# Side-chain changes in a minibinder against a bacterial peroxiredoxin

The starting design was a 92-residue, four-helix minibinder set against a bacterial thioredoxin-dependent peroxiredoxin.

Target sequence: MVEVGQLAPDFELISDREETVRLSDFRGQKVVLYFYPKADTPGCTKQACALRDIHPQVESASTVVIGISPDKPVKLAKFREKYQLPFILLSDPDHQVAEAYGAWGEKRSFGKTYYGIVRSHFAIDEGGHLVEARLNVKPLSTADLALHLVTA

Starting design: HIPTYTEYVQRAGLRILRRMKREEGLNEKAFNEIKNLILATRYSDDDDEENERVFARFMKKMMRILRKHHGEKAGRELLDLFNSRMHQWSLQ

Predicted starting complex, target first:
């Protein structure tokens, strides 16, 4: 598990547009980073749509939103198009970045346990350091985090 | 339109139940009763722990229906199959 105050683990991932994106590309801006299990499912869609709905406020405050899931870029592109998502969507198909953030763990689904993405969000300052780190978050809480970050 | 988690789970459950009727010997009376149970079960959009509790209660009710129409052994086998397929669907 990462801790507030540390340098956020850097990563290099492919976006839904097949472009390489690094966390370190965003030095000088605040970053809201979140992990979600699977594009185009009810909870993940609520989370993304809530962030979309407040995105003008976040963007105008020099803050970037990045969503990461194991979905392949083509599925992320469909997710973006279907819900008109304006922020960055990155593919972590082997969950290595999720593991670096502690966003991979044991879950239950329909009475059985398995390992998967733990819904989580993180706030990263302009120098790349974590100022918020939360695991097991509810879908709508990530938009709340983003608003607090840009209005504080 | 964002489907609710209830709608999402209901669609998967009905698809699986129809396959069980077609391929696994689930009889018509059990099918109809379990179909109604699926349609009457509500889930939260954002509380996974509650949803696991809701599903546990659903499974108890489904087992009573299956026991009534198929007996204990066959009913348990059908229940375990439904649970396994729901779990596998949720991993996709």
């Amino acid at each position: 598990m990462v801790e507030v105050g540390q340098l956020a683990p850097d990563f290099e991932l492919i976006s839904d547009r097949e472009e390489t994106v690094r966390l370190s590309d965003f030095r000088g801006q605040k970053v809201v980073l979140y992990f979600y299990p699977k594009a185009d499912t009810p909870g993940c869609t609520k989370q993304a749509c809530a962030l979309r709905d407040i995105h003008p406020q976040v963007e105008s405050a020099s803050t970037v939103v990045i969503g990461i899931s194991p979905d392949k870029p083509v599925k992320l592109a469909k997710f973006r198009e279907k819900y008109q998502l304006p922020f960055i969507l990155l593919s972590d198909p082997d969950h290595q970045v999720a593991e670096a953030y502690g966003a991979w763990g044991e879950k239950r689904s329909f009475g059985k346990t398995y390992y998967g993405i733990v819904r989580s969000h993180f706030a990263i300052d302009e120098g790349g350091h974590l100022v918020e780190a939360r695991l097991n978050v509810k879908p709508l809480s990530t938009a709340d985090l983003a608003l607090h970050l840009v209005t504080a | 339109h964002i489907p609710t988690y209830t709608e999402y789970v209901q669609r998967a459950g009905l698809r699986i139940l129809r396959r069980m009727k077609r391929e696994e010997g689930l009889n018509e009376k059990a099918f109809n009763e379990i179909k109604n149970l699926i349609l009457a079960t509500r889930y939260s959009d954002d509380d996974d722990e509650e949803n696991e509790r809701v599903f546990a209660r659903f499974m108890k009710k489904m087992m009573r229906i299956l026991r009534k129409h198929h007996g204990e052994k066959a009913g348990r086998e059908l229940l375990d199959l439904f649970n396994s397929r729901m779990h596998q669907w949720s991993l996709q």

The binder's V9, F55, M86, W89 and S90 gathered around F110, in a loop between two target strands, while its E52, H87 and S90 hydrogen-bonded to that loop or to adjacent S109. At a second patch, the binder's I2, Y5, Y8 and D45 met the target's T41, P42, T45, K46 and C49.

All structures and binding effects here are predictions, and experiments might show otherwise. Changes always refer to binder residues.

## S90Q

S90, in helix 4, hydrogen-bonded to target S109 and lay against target F110. Glutamine here was predicted to weaken binding, so the starting design remained the running best.

Q90 still touched F110 but lost the hydrogen bond. Binder V9 also left F110, and binder E52 lost its S109 contact and its bond to the F110 backbone. The longer side chain probably crowded a site that serine fitted closely.

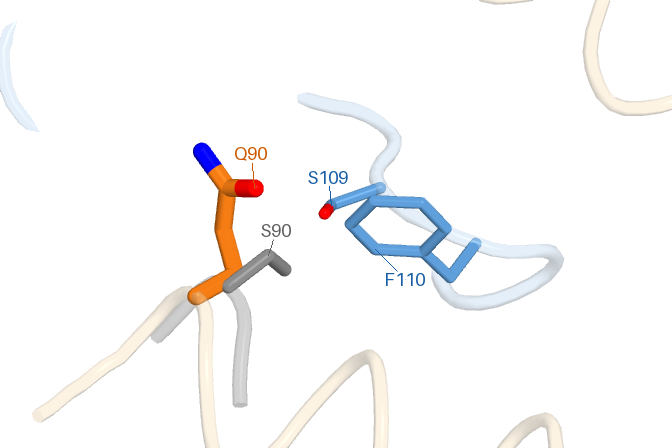
S90Q beside target S109 and F110, with the old side chain gray, the new one orange and target residues blue. In every panel, a dashed line is a polar contact in that particular model; a bond that most other predictions lack is treated as absent in the text.

## H87F

H87, in helix 4, hydrogen-bonded to the backbone of target S109 and rested on target K112 and Y114. With phenylalanine the modelled interaction got stronger, and this variant became the running best.

F87 gave up the hydrogen bond but packed against the same residues. A nonpolar ring may suit the tyrosine ring and the hydrocarbon part of the lysine well enough to cover that loss.

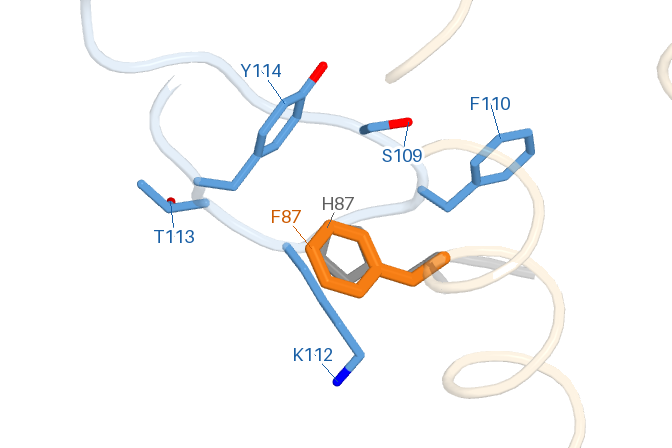
H87F with target S109, F110, K112, T113 and Y114.

## I2M+P3L+N83Q

In the N-terminal loop, I2 touched target T45 and C49, and P3 grazed target P42. N83, in helix 4, only just reached target F110 and K112. The combination was predicted to stabilize the complex and was carried forward.

M2 added a contact with target K46, while L3 stayed marginal. Q83 hydrogen-bonded to the F110 backbone and leaned on K112. The longer reach of methionine and glutamine plausibly helped, though no single change can be credited.

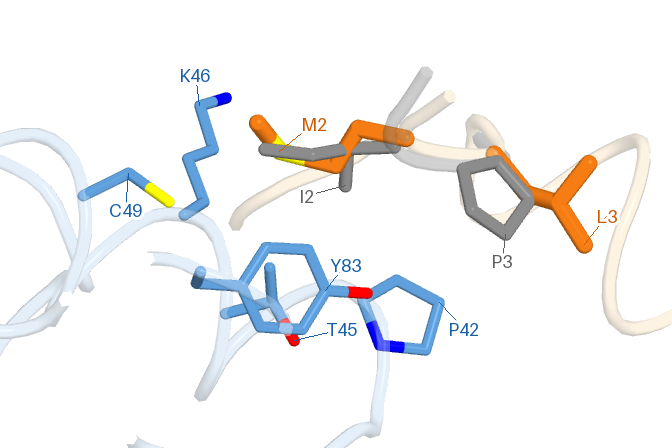
I2M and P3L with target P42, T45, K46, C49 and Y83.

## M2Q+E52T+M86L

M2 lay across target T45, K46 and C49. E52, in helix 3, touched target R108 and S109 and hydrogen-bonded to the backbone of target F110 and G111. M86, in helix 4, met F110. The calculation disfavored this variant, and it was dropped.

Q2 kept only T45, and T52 merely brushed R108, while L86 still touched F110. Threonine was probably too short to reach the loop backbone, and polar glutamine may have packed less well than methionine, but their effects were not separated.

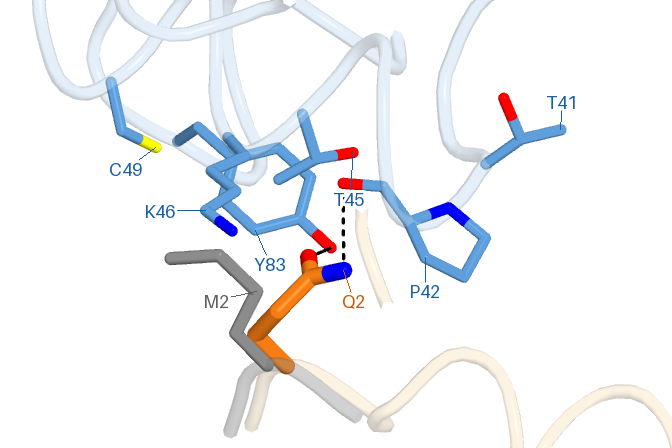
M2Q with target T41, P42, T45, K46, C49 and Y83.

## A40S

A40, in helix 2, had no lasting contact with the target. Serine was predicted to be neutral and was not kept. Its added hydroxyl found no steady partner on the target.

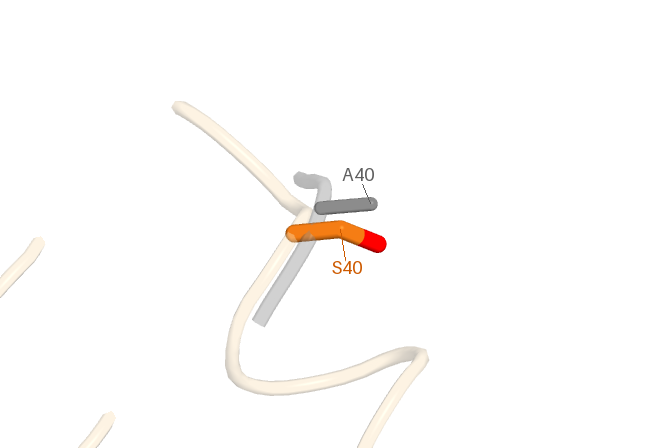
A40S, with no target residue near enough to draw.

## N27S+A40S+G75A

N27 in a loop, A40 in helix 2 and G75 in helix 4 all lay outside the interface. The modelled interaction stayed about the same, and the running best stood. The new residues also remained clear of the target, which likely explains the result.

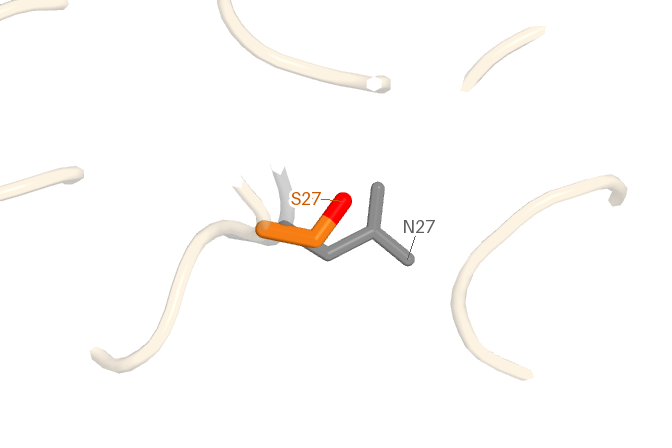
N27S, with no target residue in drawing range.

## A30M

A30, in helix 2, did not engage the target. Methionine left predicted binding essentially unchanged and was set aside. Even this much longer side chain formed no persistent contact.

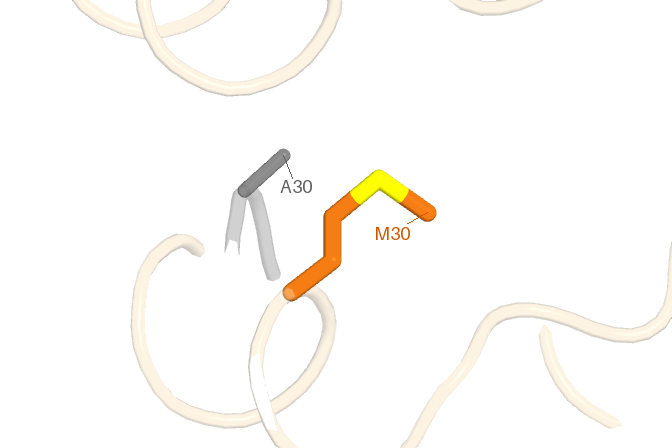
A30M, with the target too distant to appear.

## T6S

T6 sat in helix 1, beside interface residues but with no steady target contact of its own. The calculation was indifferent to serine, so threonine stayed. S6 made no contact either, suggesting that the lost methyl group mattered little.

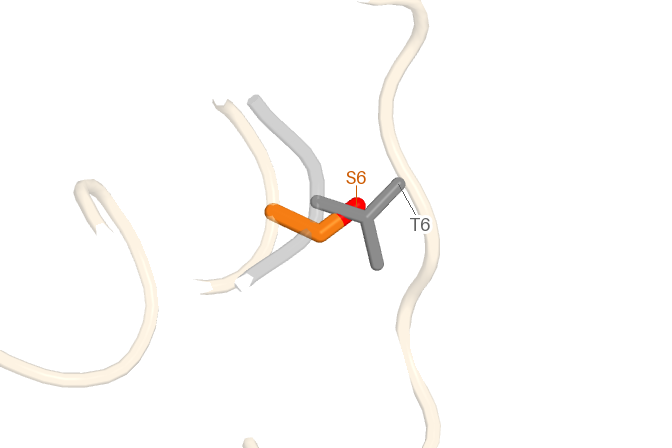
T6S, with no target residue close enough to show.

## Y8S

Y8, in helix 1, rested against target T41 and P42. Serine was predicted to be deleterious and was discarded.

S8 no longer held either residue, and binder M2 lost target C49. A new salt bridge between binder D47 and target K138 apparently did not compensate. Aromatic rings often stack well on proline, and serine was probably too small to cover that surface.

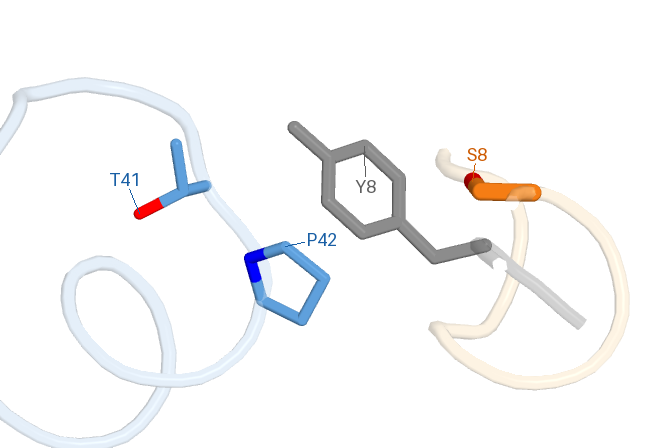
Y8S with target T41 and P42.

## E24Y+A40S+L78Y

E24 in a loop, A40 in helix 2 and L78 in helix 4 had no regular target partners. Together the changes were predicted to be neutral, and none was retained. The replacements gained no partners, so the added rings presumably had no target surface to cover.

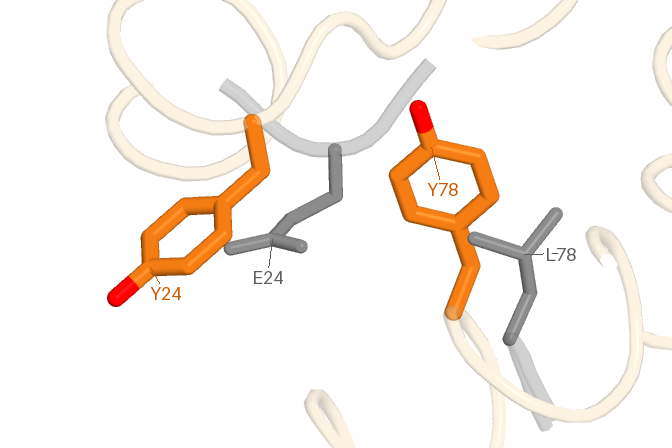
E24Y and L78Y, with no target residue near enough to draw.

## Y5Q+T6S+N32Q

In the running best, Y5 in helix 1 only grazed target P42 and F110. Its neighbor T6 and N32 in helix 2 were off the interface. This variant was predicted to destabilize the complex greatly and was rejected.

The binder could not be placed reliably, so no new contacts were available to explain the loss. Since T6S alone had been neutral, suspicion fell mainly on Y5Q, whose lost ring might have supported the region between the two patches. N32Q or a combined effect could not be excluded.

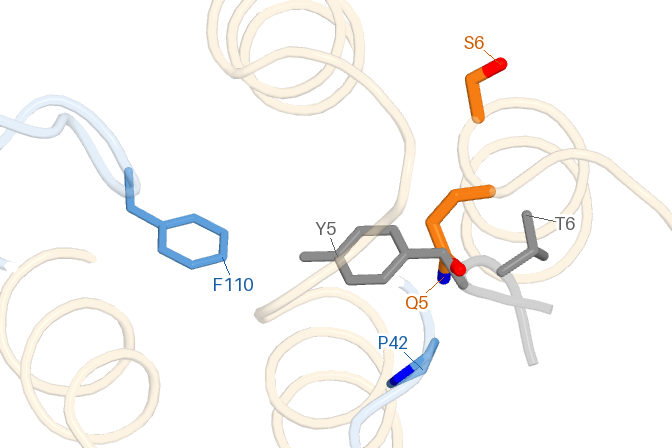
Y5Q and T6S with target P42 and F110.

## F87H

F87 lay against target S109, K112 and Y114. Restoring histidine made little difference to predicted binding, and phenylalanine stayed.

H87 regained its hydrogen bond to the S109 backbone and kept the other contacts. Polar bonding and nonpolar packing may be nearly interchangeable here. The contacts did not explain why phenylalanine's earlier advantage failed to reappear once I2M+P3L+N83Q was present.

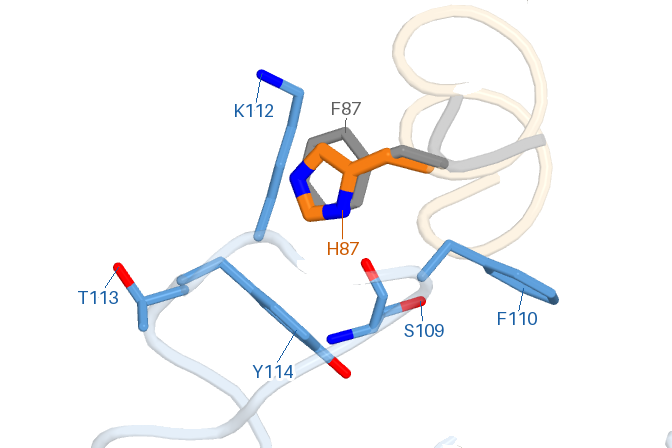
F87H with target S109, F110, K112, T113 and Y114.

## Y5Q+Y8S+L91A

Y5 lightly touched target P42 and F110, Y8 covered target T41 and P42, and L91 in helix 4 met target Y114. The modelled interaction got much weaker, and the running best was unchanged.

No dependable bound arrangement emerged. Trimming large side chains at both patches probably removed too much packing. Y8S had already been disfavored alone, and Y5Q was shared with the earlier large loss, but neither Y5Q nor L91A was isolated.

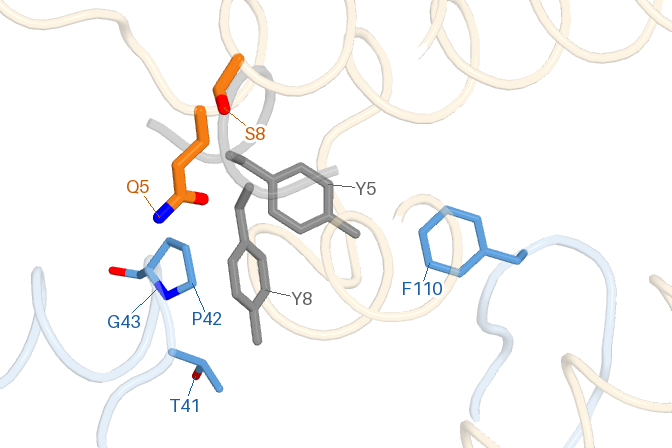
Y5Q and Y8S, laid onto the earlier design's pose, with target T41, P42, G43 and F110.

## E23R

E23, in helix 1, lacked a steady target contact. Reversing its charge was predicted to be neutral, and glutamate remained. R23 also went without a target partner, probably lying too far away for its charge to matter.

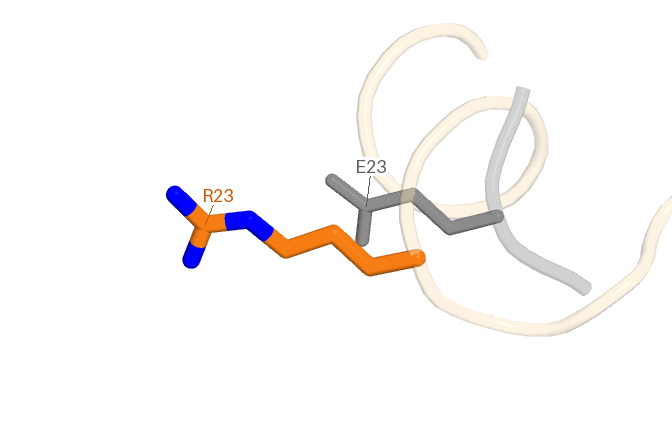
E23R, with no target residue in drawing range.

## D45E

In the running best, loop residue D45 only skimmed target K46 and P139. Glutamate was neither favored nor disfavored by the calculation and was not adopted.

E45 formed a salt bridge with K46, but binder D46 lost its contact with P139. These effects may have cancelled, and exposed salt bridges often add little because water competes for both charges.

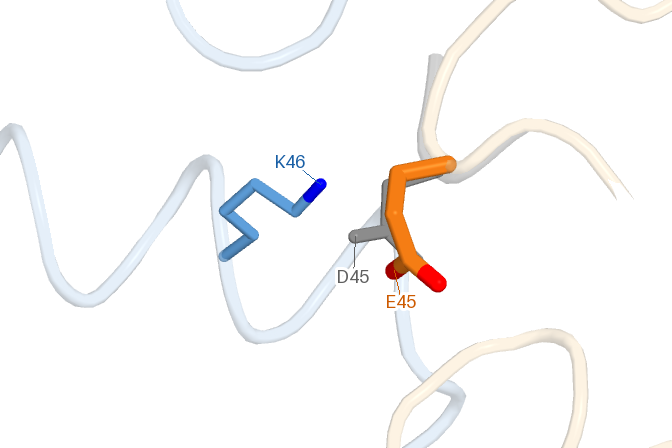
D45E with target K46.

## R85Y

R85 belonged to helix 4 but, unlike several neighbors, did not engage the target. With tyrosine, the predicted stability of the complex held steady, so arginine was kept. Y85 made no lasting contact, probably because this position faced away from the interface.

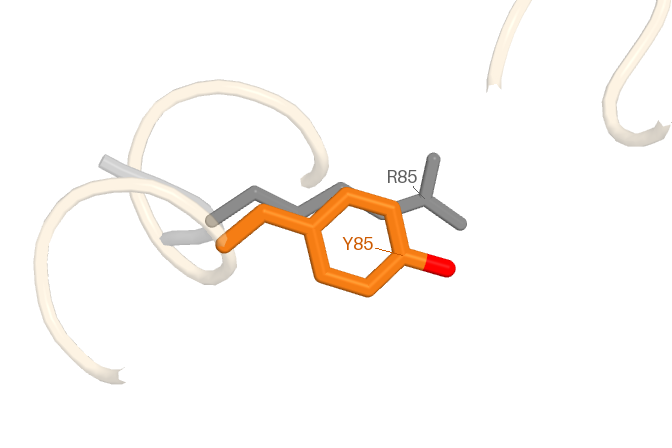
R85Y, with the target too distant to appear.

## Q92N

The C-terminal Q92 hydrogen-bonded through its backbone to target K38. Asparagine had no clear effect on computed binding and was not carried forward. N92 made the same bond, which presumably depended little on side-chain length.

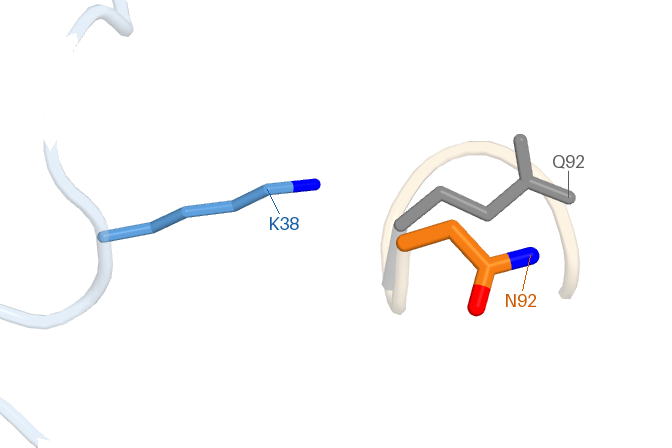
Q92N with target K38.

## The overall best: I2M+P3L+N83Q+H87F

The best design combined H87F with I2M+P3L+N83Q. It was predicted to bind far more strongly than the start, and its interface was modelled with confidence.

Final design: HMLTYTEYVQRAGLRILRRMKREEGLNEKAFNEIKNLILATRYSDDDDEENERVFARFMKKMMRILRKHHGEKAGRELLDLFQSRMFQWSLQ

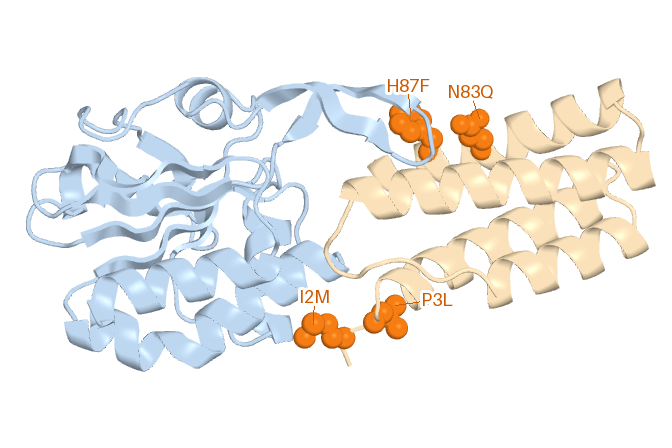
The final complex, with the target pale blue, the binder pale orange and side chains that differ from the start as orange spheres.

## What this target wants from a binder

The predictions favored designs that enclosed target F110 in nonpolar side chains, here the binder's V9, F55, M86 and W89, though none was varied alone. Around it, they favored polar groups of suitable length: a small serine at binder position 90 for target S109, and the longer E52 and Q83 for the loop backbone. Binder position 87 accepted either ring tried against target K112 and Y114, with phenylalanine ahead in one comparison and level in the other, and binder L91 added packing on Y114.

At the second patch, they favored an aromatic ring at binder position 8 over target T41 and P42, and a flexible, nonpolar M2 reaching target T45, K46 and C49. Binder Y5 also appeared worth keeping despite its light contact. The evidence for positions 2, 5, 52, 83 and 91 came only from combined changes.

Changes away from the interface, and an extra salt bridge at its edge, brought no predicted gain. The calculations argued against lengthening S90 to glutamine, against shortening E52 while making position 2 polar, and most strongly against combinations that stripped tyrosines from helix 1.